# Mutational analysis of a nanobody designed against RecX

The site on the regulatory protein RecX from Lachnospiraceae posed a problem of mixed chemistry. Its helices presented hydrophobic L61, L64, L67, Y97 and F101 beside polar H65 and N68, while a loop offered G102 and Y103. A binder had to cover nonpolar surface without leaving polar groups unpaired.

Target sequence: MIVTKIEAATNAKYKVYIDGEYAFILYKKELSRYHIAAGQELEEGVWQKIRTEVIGKRAKLRALHLLNDMGRTEAQLRQKLERDGYTTDVVEEAVSYVKSFGYINDENYARIYIDNRKNRKSRKEIFANLLQKGIDREVVERVFEECYEGEDARKAIAQILKKKHYDPETADRKETQKILGYLSRKGFGYEDIFSVSEMLDIYDKTV

Starting nanobody: QVQLVESGGGLVQPGRSLRLSCAASGYDADILLRAWYRQAPGKQRELVASIIGSVRANYADSVKGRFTISRDNGKNTVYLQMNSLKPEDTAVYYCNVFPDEYWGQGTQVTVSS

The two are predicted to dock like this:
Amino acid sequence: MIVTKIEAATNAKYKVYIDGEYAFILYKKELSRYHIAAGQELEEGVWQKIRTEVIGKRAKLRALHLLNDMGRTEAQLRQKLERDGYTTDVVEEAVSYVKSFGYINDENYARIYIDNRKNRKSRKEIFANLLQKGIDREVVERVFEECYEGEDARKAIAQILKKKHYDPETADRKETQKILGYLSRKGFGYEDIFSVSEMLDIYDKTV
Amino acid sequence: QVQLVESGGGLVQPGRSLRLSCAASGYDADILLRAWYRQAPGKQRELVASIIGSVRANYADSVKGRFTISRDNGKNTVYLQMNSLKPEDTAVYYCNVFPDEYWGQGTQVTVSS
């Protein structure tokens, strides 16, 4: 195989093309170390060494650094590695490596995300955010069945009412209609809103 | 030259605790991932616990809540605190560090009455 082009990407990084196709990014010192120059023949053994010991290891290290910084979905990690210039096979290897330690798990990510927000936000809002983070709909649906109950929605509604200083003993019809409309716009389900509203109506009737 | 030395194994009764240590030498800075593995007789080596940096730990389901991985500030040492030991935890325990795939000789843990 032949190195057909070396193209500067930054001051320190060089895109290397082999047999006319983009292969990987190397630093200037690595070009010197492996004698990589345009027009030179690249032995299969040297290519395998660069692919495994330099590129593959670097992608795994990058994945670990990204996960040390914060938790991420599989899609988020994959996108970051792709933006860094790693090819699909390298990205798959790095993602599989960090998944083997449990540092990427979309189901667990969704579970933690829901548990931290279920008493403050609606199912609809949380669901949309998890899809935006690149988690498969089927996974999100399954995790919601485990983690988000009707009680959680009612607790979130009750917390919103408290924060808005809604007092069922003193609120008039206009204030009540305004807060119910707000809850609907925040994505709470009609049944949960009515459940809380019926409790307020029952209490109001007894006073 | 990288060397890994595990220690702290032994024979203990079920329900007791052990603390394993892995001392690493010959490393350049910034070992990012540290892990403990174990291998029972006739079985494949399996991951027990890992830590990224000093705070992001993860555990196999079989040891979660009983084992704790940690590292020593100022020393190049990783620990595995093993509480509520069970006969099923009997194995040779190995430490491993990334980016290099170096392995120590391991330390035997035997849990038996």

Numbering is sequential along each chain, rather than by an antibody scheme. All structures and effects on binding were computed from predicted interfaces, not measured. Each candidate carried mutations in the nanobody and was compared with the parent sequence, the best design up to that point.

## L to M at position 32, F to Y at 98, P to Q at 99

This candidate was predicted to be strongly deleterious. In the parent sequence, L32 in CDR1 rested against target L64 and H65, and F98 in CDR3 covered target K60, L61, L64 and Y97. The mutant had no reliable pose, leaving the cause unresolved.

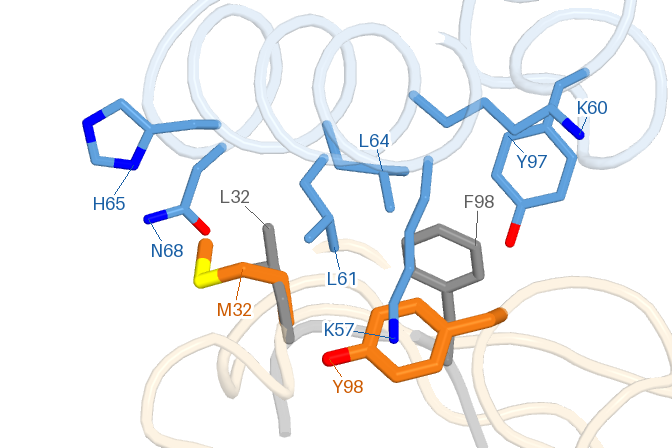
F to Y at 98 and L to M at 32 near target L61, L64 and Y97, with old side chains gray, new ones orange and target residues blue. In every panel, a dashed line is a polar contact in that particular model; only those that persist from model to model count as bonds in the text.

## L to V at position 33, S to M at 50, D to L at 100

Computed binding fell sharply, and no convincing complex emerged. The mutations shortened L33, which had touched target Y97 and F101, removed the S50 hydroxyl that hydrogen-bonded to target Y103, and eliminated the salt bridge from D100 to target K57. Any of these could have mattered.

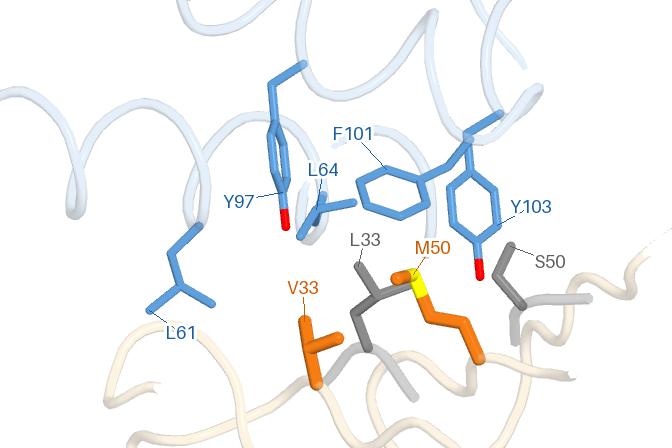
L to V at 33 and S to M at 50 near target Y97, F101 and Y103.

## R to Q at position 56, F to I at 98, P to Q at 99

The candidate underperformed badly in silico. Q56 in CDR2 preserved arginine's hydrogen bonds but lost its packing against target N68, and I98 reached only L61 of the target patch that phenylalanine had covered. A new backbone hydrogen bond from Q99 to target Y97 apparently did not compensate.

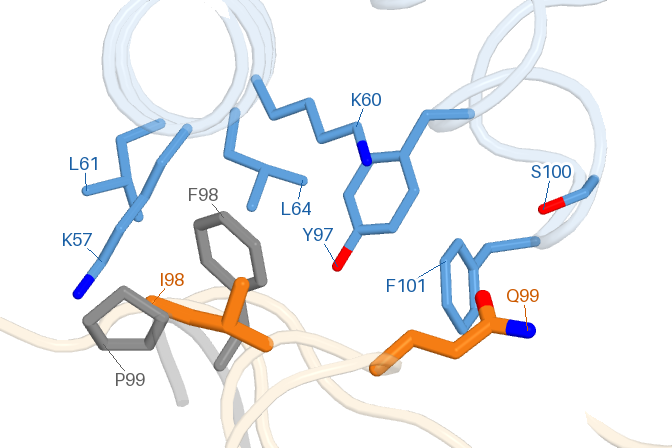
F to I at 98 and P to Q at 99 near target K57, L61 and Y97.

## L to I at position 32, F to H at 98, P to G at 99

This combination was predicted to be beneficial and became the parent sequence. I32 retained the contacts with target L64 and H65. H98 covered less than phenylalanine, packing against target L61, but formed a backbone hydrogen bond to target Y97. Glycine may have freed CDR3 to adjust, although no mutation could be credited alone, and L33 and R56 each lost some packing.

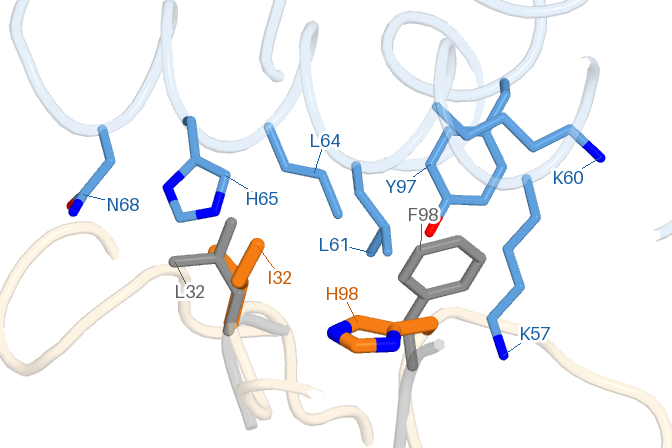
F to H at 98 and L to I at 32 near target L61, L64, H65 and Y97.

## I to L at position 32, L to K at 33, R to Y at 56

A large drop in computed binding followed, with no dependable pose. L33 had lain against target L64, F101 and Y103, a plausibly poor environment for a charged lysine. Tyrosine also displaced the arginine that hydrogen-bonded to the target L67 backbone.

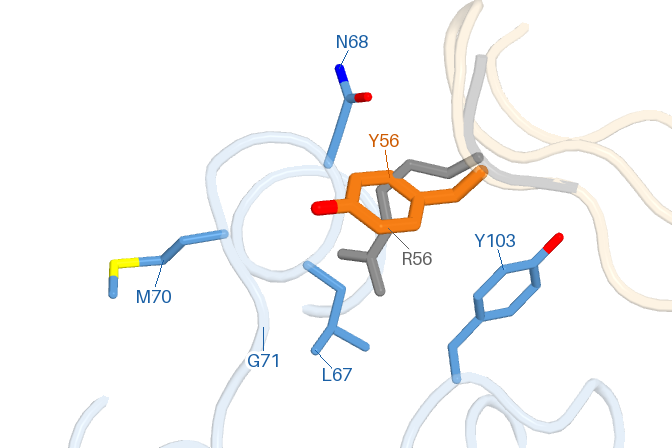
R to Y at 56, overlaid on the parent pose, near target L67, N68 and Y103.

## D to T at position 28, I to L at 52

Computed binding went up, and both mutations were carried forward. L52 in CDR2 kept isoleucine's contacts with target L64, N68 and Y103, reached target L67, and added a backbone hydrogen bond to Y103. Nearby, I32 gained packing on target N68, and N58 bonded to the target G102 backbone. Position 28 made no persistent contact, so leucine's shape was the likelier, though unisolated, cause.

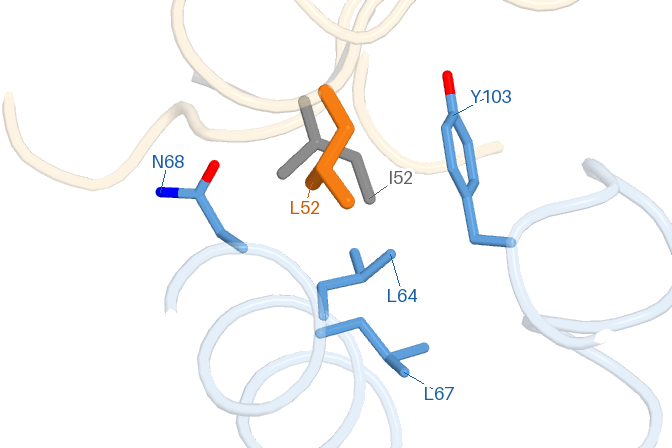
I to L at 52 near target L64, L67, N68 and Y103.

## I to V at position 51, L to D at 52, N to G at 58

These CDR2 mutations were predicted to be highly deleterious, and the pose became uncertain. Aspartate put a charge where leucine had met target L64 and L67, while glycine removed the side chain that bonded to the backbone of target F101 and G102.

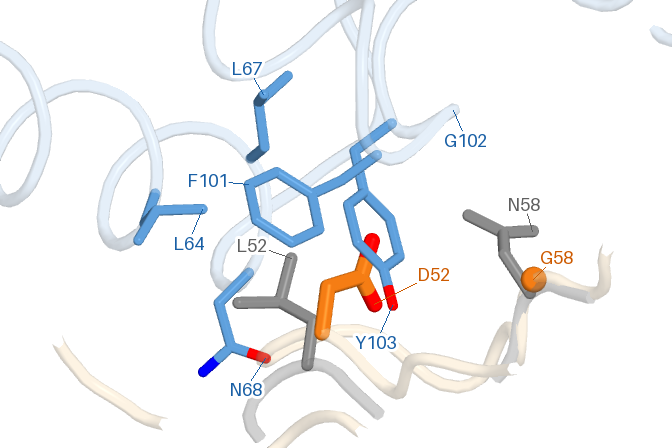
L to D at 52 and N to G at 58, overlaid on the parent pose, near target L64, L67 and Y103.

## D to P at position 30, I to L at 32, G to D at 99

This candidate underperformed in silico. L32 touched the same target residues as isoleucine, P30 made no lasting contact, and D99 gained packing against target K57. N58 lost its bond to target G102, but the contacts otherwise explained little.

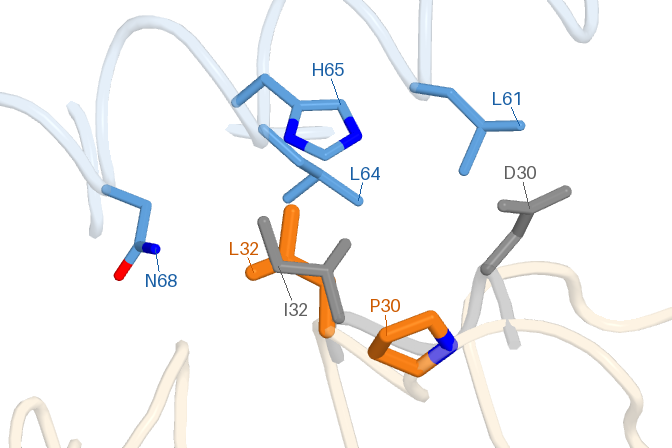
I to L at 32 and D to P at 30 near target L64, H65 and N68.

## S to D at position 50, G to M at 53, N to L at 58

Computed binding dropped steeply, without a credible pose. S50 and N58 had hydrogen-bonded to the target stretch from F101 to Y103. Aspartate introduced charge there, leucine lacked a polar side chain, and methionine may have crowded target N68.

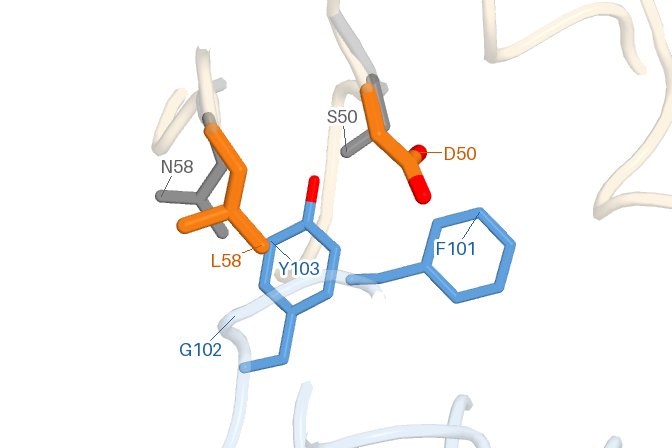
N to L at 58 and S to D at 50, overlaid on the parent pose, near target F101, G102 and Y103.

## L to I at position 52, N to S at 58, H to Q at 98

The set was predicted to be deleterious. Restoring I52 gave up target L67 and a backbone bond to target Y103. The shorter S58 still bonded to target F101 but no longer to G102, and Q98 lost the packing against target L61. These conservative exchanges seemed to thin the interface at several points.

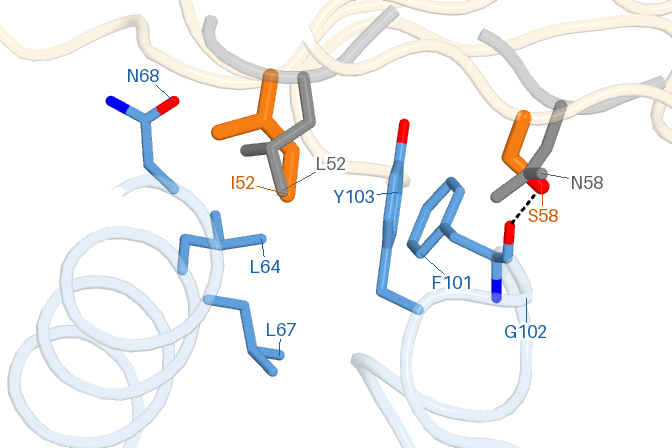
L to I at 52 and N to S at 58 near target L67, G102 and Y103.

## I to S at position 32, S to W at 50, A to N at 57

The mutant underperformed by a wide margin in silico and had no trustworthy pose. Serine removed nonpolar bulk from beside target L64 and H65, while tryptophan replaced a small hydrogen-bonding partner of target Y103. A57 had only grazed that tyrosine.

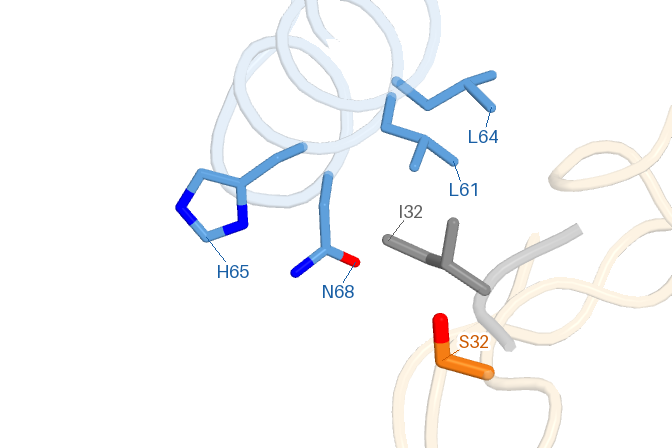
I to S at 32 near target L64, H65 and N68.

## I to F at position 32, R to V at 56, H to F at 98

Computed binding went down markedly. F32 kept isoleucine's partners, and F98 spread across target K57, K60, L61, L64 and Y97. However, V56 lost the bond to target L67, and N58 that to target G102. Broader hydrophobic coverage apparently did not offset these changes.

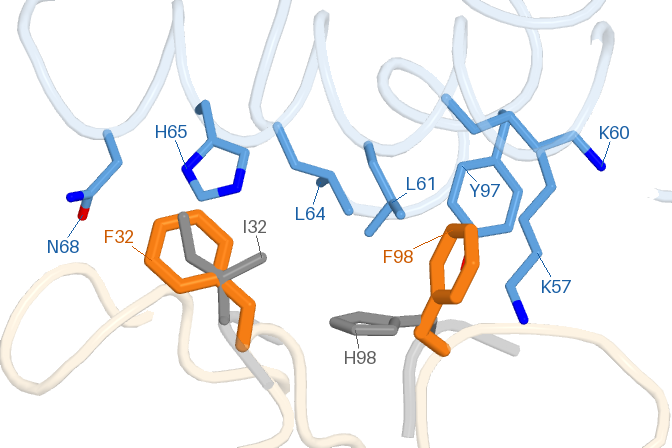
H to F at 98 and I to F at 32 near target L61, L64, H65 and Y97.

## I to T at position 51, D to E at 100

This pair was predicted to be deleterious. T51 gained a backbone bond to target Y103, and E100 formed a salt bridge with target K57, where D100 no longer held steady contact. Yet R56, N58 and H98 lost hydrogen bonds to target Y103, G102 and Y97, respectively, suggesting a shift in the wider interface.

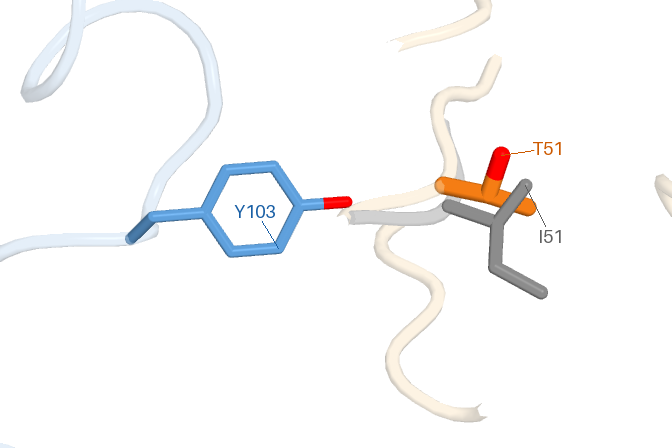
I to T at 51 near target Y103.

## R to M at position 34, G to S at 53, V to G at 55

The candidate outperformed the parent sequence in silico and replaced it. G53 had barely reached target N68, whereas S53 hydrogen-bonded to it through backbone and side chain, as did the unchanged S54. This network seemed to outweigh packing lost by I32 on target N68 and by L52 on target L64 and L67. M34 and G55 made no steady contacts but may have helped shape the loops.

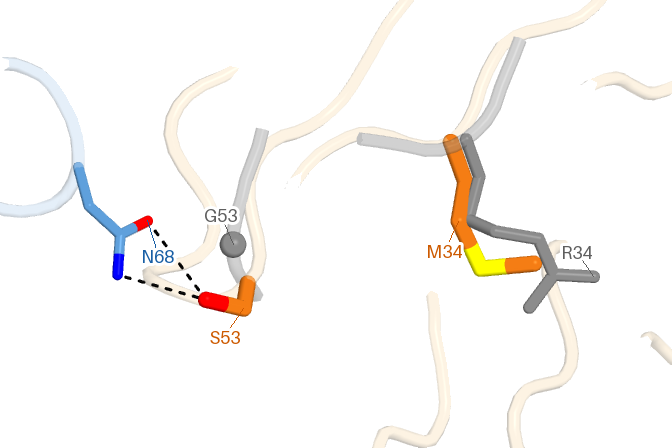
G to S at 53 and R to M at 34, with target N68.

## T to S at position 28, A to S at 29, D to I at 30

These CDR1 mutations were predicted to be neutral and were not retained. None of the positions engaged the target consistently, before or after, although H98 lost a contact with target L64.

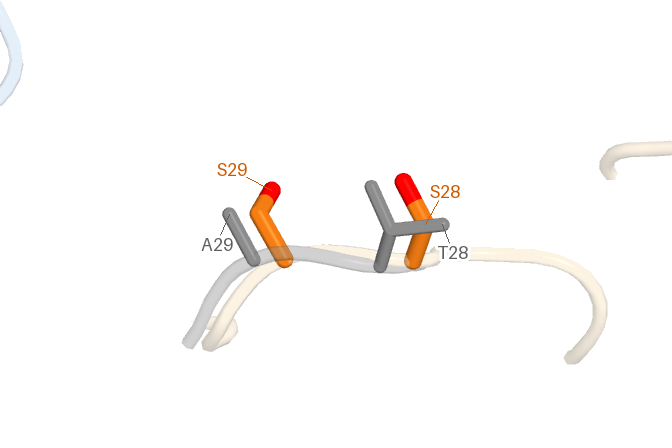
A to S at 29 and T to S at 28, with no target residue close enough to be drawn.

## The resulting design and the preferences of the site

The best design carried T28, I32, M34, L52, S53, G55, H98 and G99. It far outperformed the starting nanobody in silico, with a confidently predicted interface.

Final nanobody: QVQLVESGGGLVQPGRSLRLSCAASGYTADIILMAWYRQAPGKQRELVASILSSGRANYADSVKGRFTISRDNGKNTVYLQMNSLKPEDTAVYYCNVHGDEYWGQGTQVTVSS

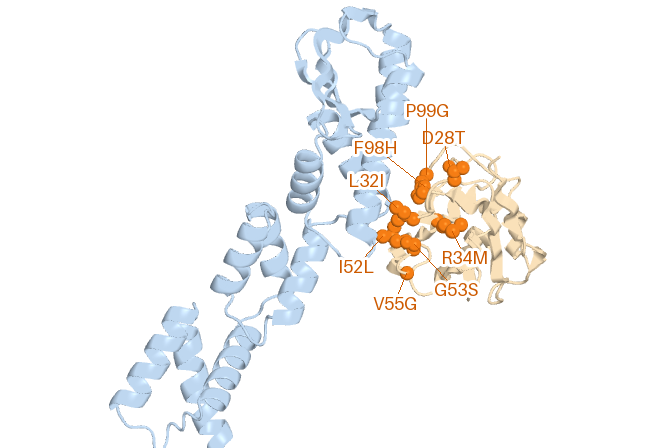
The final complex, with the target pale blue, the nanobody pale orange and side chains differing from the start as orange spheres.

The predictions favored aliphatic side chains on the nonpolar surface: I32 against target L64 and H65, L33 against target L64, F101 and Y103, framework L47 against target F101, and L52 against target Y103 and N68. They also favored precise hydrogen bonding from CDR2, with S50 meeting target Y103, S53 and S54 meeting target N68, R56 reaching the backbone of target L67 and M70, and N58 that of target F101 and G102. In CDR3, the preferred pairing was H98, beside target L61 and Y97, with flexible G99.

Because mutations came in groups, the cautions are inferences. The predictions disfavored candidates with charge at position 33 or 52, bulk or charge at 50, or any tested replacement of R56 or N58. Neither broader aromatic coverage nor a salt bridge to target K57 improved computed binding when hydrogen bonds elsewhere were lost.